The target was ribosomal RNA small subunit methyltransferase J from Pseudomonadota.

Target sequence: MANRYQLVATPNRLELQDSLDPKVGAVYVDFVEGKARHRLLFGGGKGQDLAKAIGLHKLKTPQVLDATAGLGREAFVLASLGCQVTLLERSPIVHALLADGLQRAAATHEAQLTSIISRMHLQHDDALSWLASPNFTPDVVYLDPMFPERQKSALVQKDMRFLQELVGDDPDAGELLDLARRVAKHRVTVKRPRLAPELADLKPAFVISGKAVRYDVYLPYHF

Starting minibinder: MKVESEYVGTFKFEIESENPKELLSKYFEKFLELYNFLREKGKVNAVFKFSNPEKDDKRIKVTVTITIEAPKELEKEVLEKMSKFRP

This is the structural model for those sequences.
């Protein structure tokens, strides 16, 4: 049986490759030269919307739990904005890709980048389990659940297609939101595709809408 | 003295489990520990592959294949590590 997906470890980086579709490039995390770093250096707007959604105008240096870290792109933006970010990722493959990216970024010893990375704290952990028995009370819980509807956007982004095919469906997003609202001190921020339905059909307290994505903001139950 | 990386070996492990993802993740974690250890010592390339899952009633079969290239001076250590390679 031919292996479709392979994890390739090179001196330069850890990559996930789809051996059956040569049109799809490798998936890897790159905070040094990748899209996240490029947006930090040359882009704007997305950081502003996320900052509003997290409540940075009220919270100085918030502790953010990124419960669905994935490839760490939003966590990198949050850390670049000054947040202390704990990243949870349960997939051993995705966790390894993310850990490798963080390690390579730290190894550059570039002051700006290493400062950002020092605020990112990766854990190989399940979000439902963590939220059911939290080690600390985050100021904000950030959720970016994968959606079945995004898988119909064929070839929109290669890394999303790979990730969806490899990891399968997300955990029960409603249960995740419910636990997050029990744990967060100030708010739960949920990233959604702009036109996606509200998570678990629950109305957020307010919404920050961007070009392609939106942030649905929920208040914790004890607020 | 360092030399260019050479093929060392291909190592296969057959997994049959009701929950192969958990066991696969343990193999993957051991693979990463080995790779990180070796990359500090030389120019190492390693490939971790897994087959498509095959269902047989409640059991799921997956084959893990690890291919390693390393400098010749690391060959013995790679072979030793791989002979003990178990989650």

All structures and outcomes below are computational predictions, and none was measured in an experiment.

## Variant 1

E29W+K49D was predicted to bind worse than the starting design. The mutations lay in the binder's first helix and second strand, respectively. Neither design could be placed reliably on the target, so no contacts explained the difference.

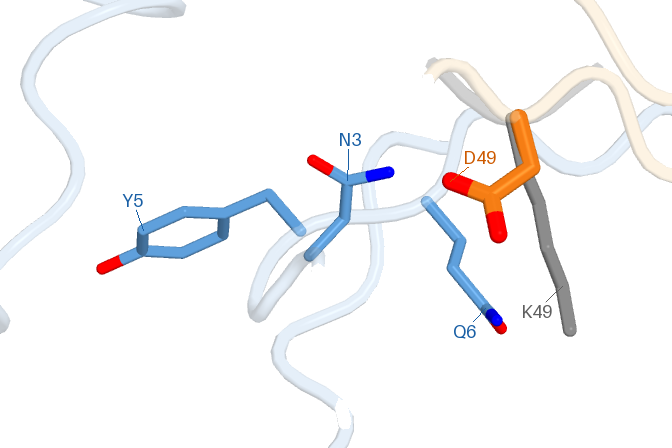
K49D near target N3, Y5 and Q6, with the old side chain gray, the new one orange and target residues blue. In every panel, a dashed line is a polar contact in that particular model; the description keeps to bonds found in a majority of the models.

## Variant 2

S25D+A46L was predicted to bind far better and became the working design. A defined binding mode emerged: strand residue L46 formed a backbone hydrogen bond with target A9, while helix residue D25 grazed target P92. Leucine may have favored pairing with the target's strand, but neither mutation was tried alone.

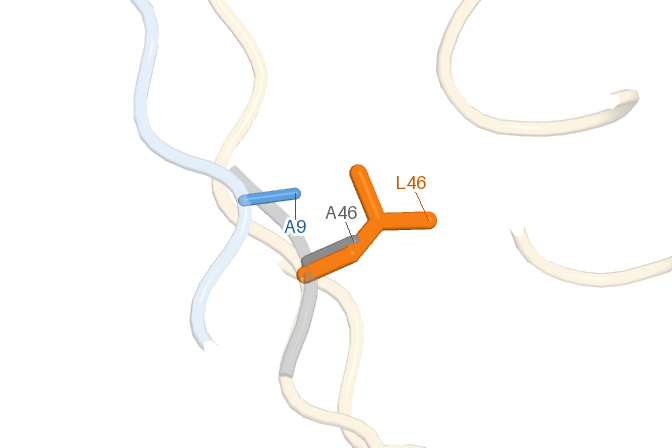
A46L beside target A9.

## Variant 3

L46Y+F50H was computed to be strongly unfavorable. In the binder's strand, L46 had paired with target A9 and F50 had rested against target N3. With a bulkier residue at one site and a more polar one at the other, the binding mode became uncertain.

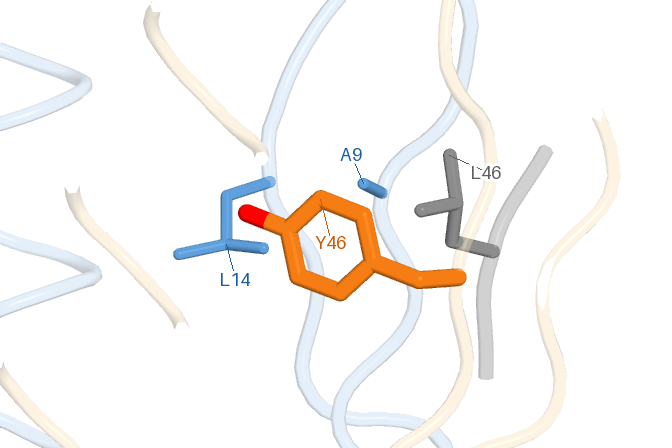
L46Y with target A9 and L14.

## Variant 4

For V47P+S51L, predicted binding was much worse, and no reliable placement remained. Binder V47 had packed against target Q6 and V8, whereas loop residue S51 had only brushed target M1 and N3. Proline lacks an amide hydrogen and fits strands poorly, so it plausibly disrupted the pairing strand.

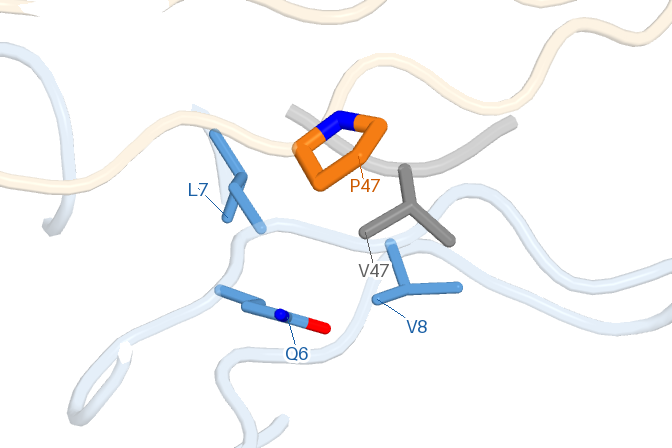
V47P alongside target Q6, L7 and V8.

## Variant 5

K21S+V47F was also predicted to bind far worse. Binder F47 kept valine's contact with target V8 but lost Q6, suggesting that a compact side chain fitted better. In the helix, K21S traded a glancing contact with target P92 for one with L166.

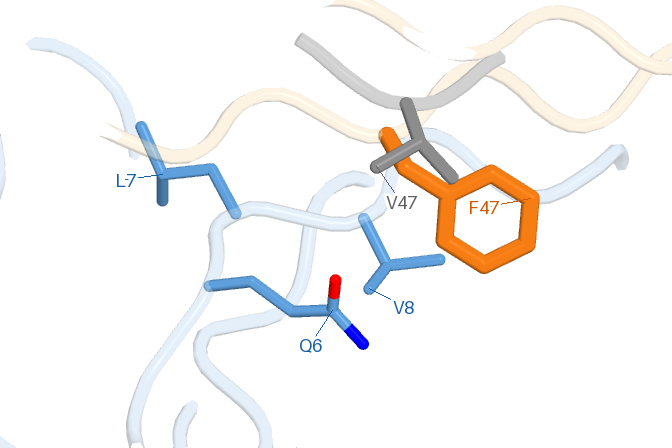
V47F with target Q6, L7 and V8.

## Variant 6

N45T+D57G was computed to be favorable and was carried forward. Binder T45 retained asparagine's light contacts with target V8, A9 and T10 and added P11. Loop position 57 had no lasting target contact either way. Threonine's strand preference or glycine's flexibility might have helped, since the contacts changed little.

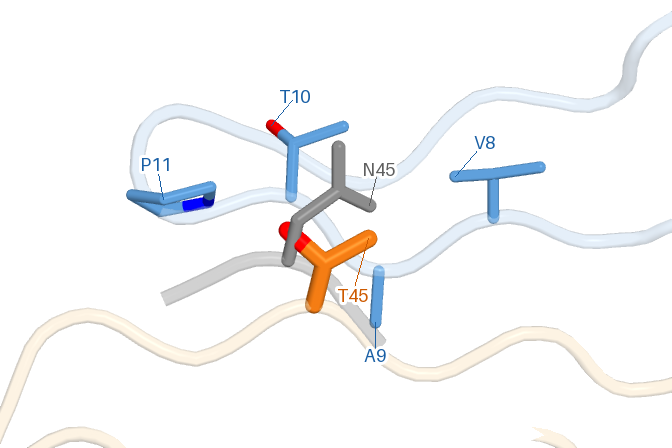
N45T near target V8, A9, T10 and P11.

## Variant 7

With L32Q+K49R, the binder was predicted to bind much worse. Helix residue L32 had packed against target L14 and A96, and polar glutamine gave up both. Binder R49 added a hydrogen bond to target Q6 and F50 reached target I93, but N52 lost its backbone bond to target M1. The lost hydrophobic packing may have outweighed the gains.

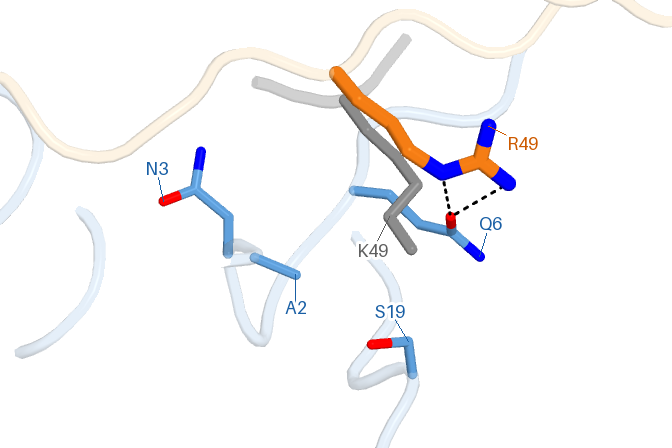
K49R with target A2, N3, Q6 and S19.

## Variant 8

K21L+P53L was computed to be highly unfavorable despite new hydrophobic contacts: binder L53 met target F162 and L166, and L24 met target P92. However, binder position 21 went from packing on target V167 to skimming it and R90, and the bond between binder N52 and target M1 disappeared. Removing proline may also have loosened the loop.

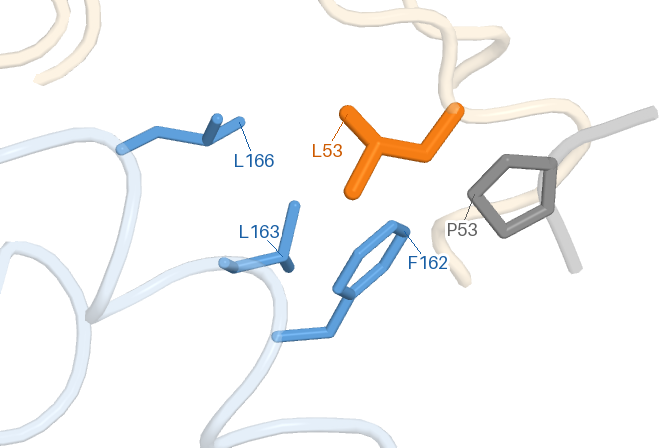
P53L with target F162, L163 and L166.

## Variant 9

R39F+F48L was predicted to bind far worse. Helix residue R39 had lightly contacted target P11, D100 and Q103, whereas phenylalanine reached only P11, possibly sacrificing an attraction to D100. Binder L48 preserved the backbone bond with target L7 and packed against it, but F31 lost its packing on target A9.

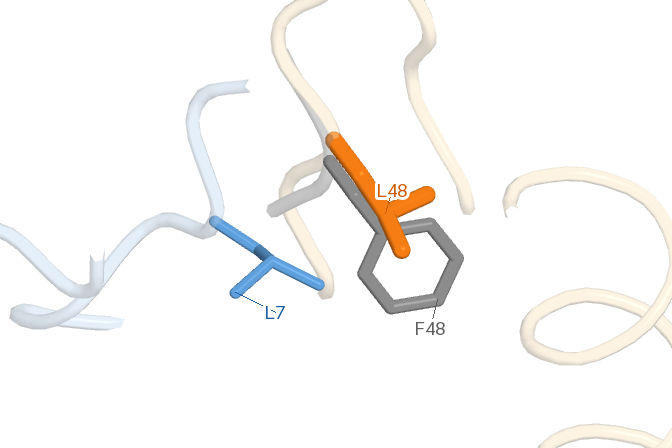
F48L beside target L7.

## Variant 10

Y35R+F50E was predicted to bind better and became the working design. Helix residue Y35 had packed on target A9 and L14 and hydrogen-bonded to the T10 backbone. Arginine kept A9 and formed a salt bridge with target D100. Binder E50 still hydrogen-bonded to target N3 through its backbone, but shed phenylalanine's packing on N3, F162 and L166.

Elsewhere, binder L46 gained packing on target A9, and K49 engaged target N3. Binder F31 lost its packing on A9, and N52 its bond to target M1. The salt bridge was a plausible source of the gain, though it was never isolated.

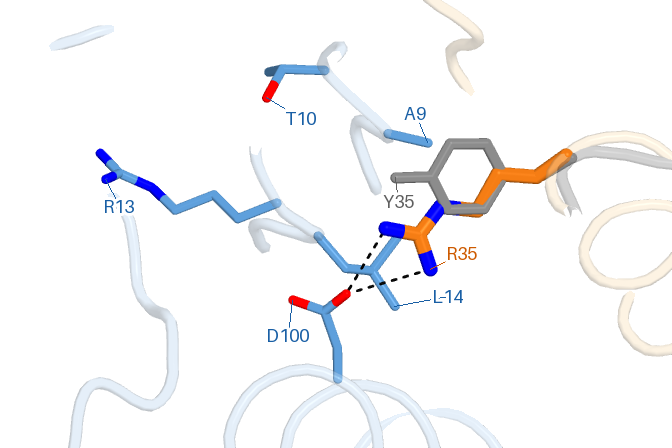
Y35R with target A9, T10, R13, L14 and D100.

## Variant 11

K49Q+N52E was computed to be very unfavorable. Binder K49 had hydrogen-bonded to target S19 and the N3 backbone while packing on N3 and Q6. The shorter, neutral glutamine kept only the N3 packing, and E52 lost asparagine's faint contacts with target M1, A2 and N3.

The binder shifted: its L24 met target L166 and its F31 met target L7 and V8, but its L46 came away from target A9 and its K43 from target P11.

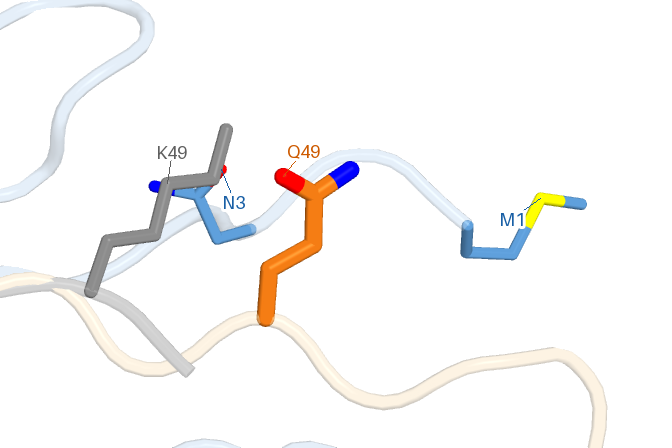
K49Q with target M1 and N3, the old binder laid onto the new pose.

## Variant 12

L46E+F48G was predicted to bind much worse, with no dependable binding mode. These binder positions had formed backbone bonds with target A9 and L7. Such bonds need no particular side chain, but a charge beside A9 and a flexible glycine could have undermined the strand presenting them.

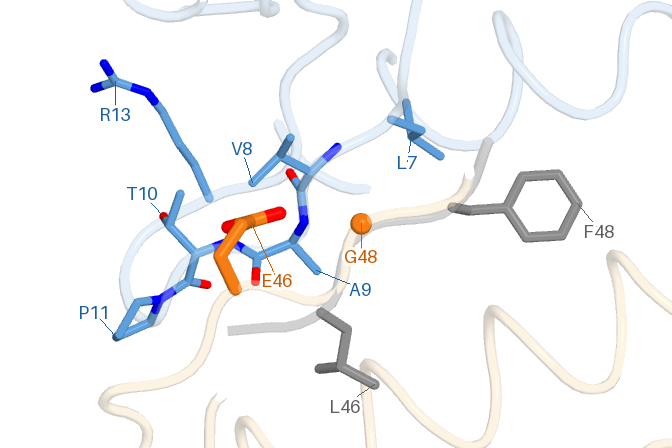
L46E+F48G laid onto the earlier design's pose, with target L7 through P11 and R13.

## Variant 13

F48L+N52E was predicted to bind about as well as the working design, which was retained. Binder L48 kept the backbone bond with target L7, and F31 gained packing there. E52 lost the faint contacts at the target's N-terminus, and binder K49 lost its bond to target N3. This tolerance pointed toward R39F and K49Q as the costlier mutations in variants 9 and 11, although the combinations differed.

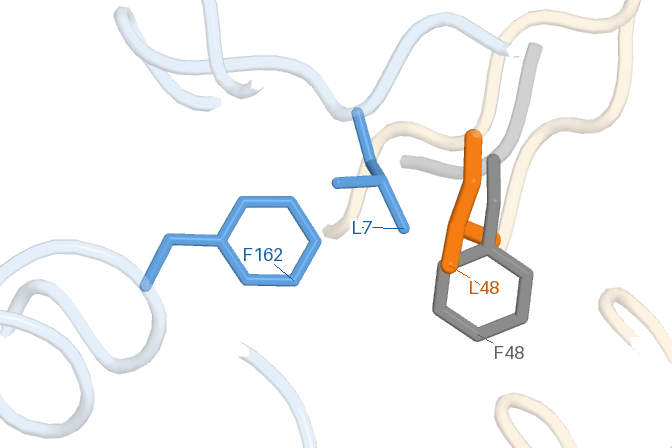
F48L with target L7 and F162.

## Variant 14

F31N+F48E was computed to be strongly unfavorable, leaving the binder's placement uncertain. Helix residue F31 had grazed target L7 and A9, and strand residue F48 had paired with L7. Making both polar probably deprived that nonpolar patch, or the binder's own core, of hydrophobic support.

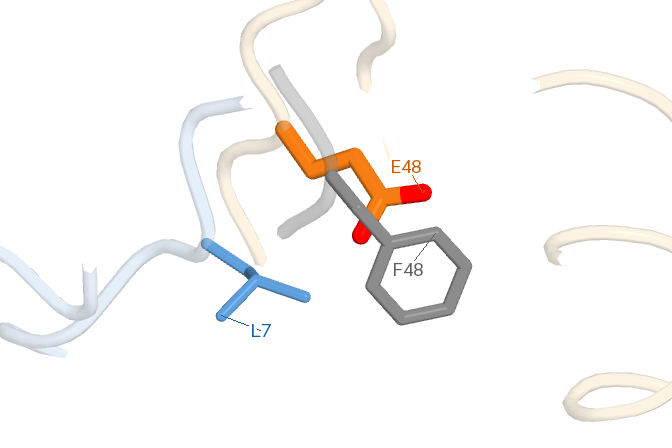
F48E laid onto the earlier design's pose beside target L7.

## Variant 15

For T45W+K49I, predicted binding was far worse and no clear binding mode survived. Isoleucine could not reproduce binder K49's side-chain hydrogen bonding near target N3 and S19. Tryptophan may also have crowded target V8 through P11, which binder T45 had only skimmed.

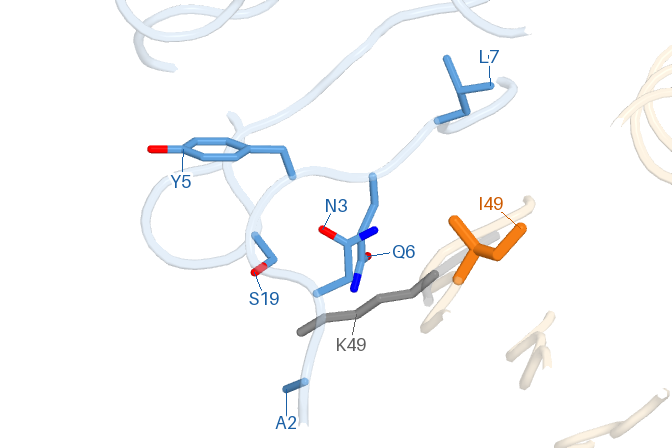
K49I with target A2, N3, Y5, Q6, L7 and S19.

## Variant 16

D25N+F48E was predicted to bind much worse, again without a reliable placement. Binder D25 had only brushed target P92, and asparagine was similar in size, though uncharged. F48E, shared with variant 14, was the likelier cause because it put a charge near hydrophobic target L7.

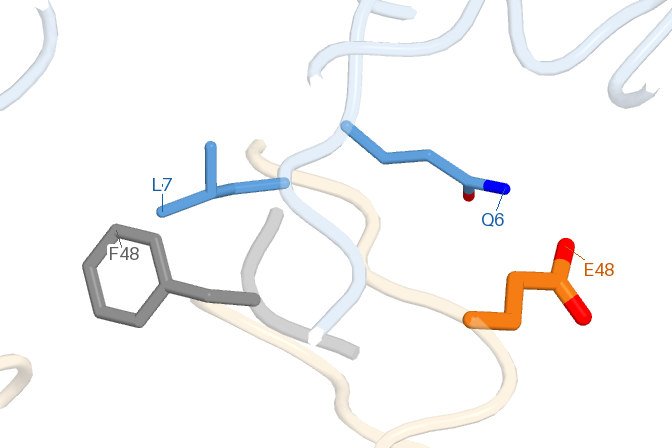
F48E laid onto the earlier design's pose, with target Q6 and L7.

## The final design

Variant 10 was the best overall, combining S25D+A46L, N45T+D57G and Y35R+F50E. It had a confidently modelled interface and was predicted to bind far better than the starting design.

Final sequence: MKVESEYVGTFKFEIESENPKELLDKYFEKFLELRNFLREKGKVTLVFKESNPEKDGKRIKVTVTITIEAPKELEKEVLEKMSKFRP

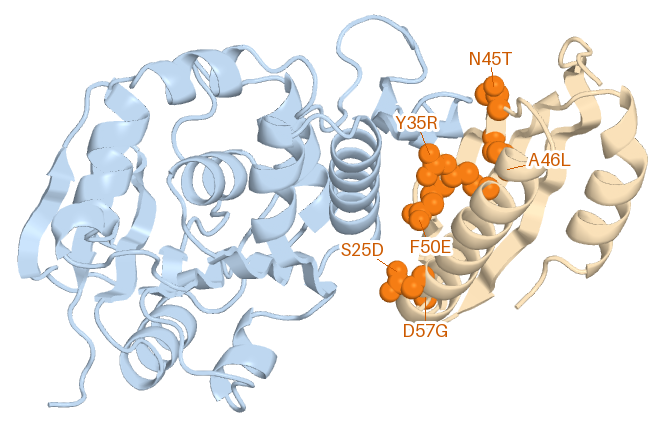
The final complex, with the target pale blue, the binder pale orange and side chains that differ from the start as orange spheres.

## What the predictions favored

The predictions favored a binder strand running along target N3 to A9, with backbone hydrogen bonds from binder positions 46, 48 and 50. The preferred side chains were leucine at 46, compact valine at 47, hydrophobic phenylalanine or leucine at 48, and lysine at 49 to reach target N3, Q6 and S19. Position 50 accepted glutamate, and nearby K43 rested on target P11.

The binder's helix supplied hydrophobic packing through F28, against target L7, P92, I93 and A96, and L32, against A96. Arginine at 35 complemented target D100, and R39 appeared worth keeping. Binder F28 and K43 were never varied, so their roles rested on modelled contacts alone.

Because mutations came in pairs, individual preferences remained inferences. The predictions argued against proline or glycine within the pairing strand, large aromatics at binder positions 45 to 47, acidic residues at 46 or 48, polar replacements at 31 or 32, and replacing K49.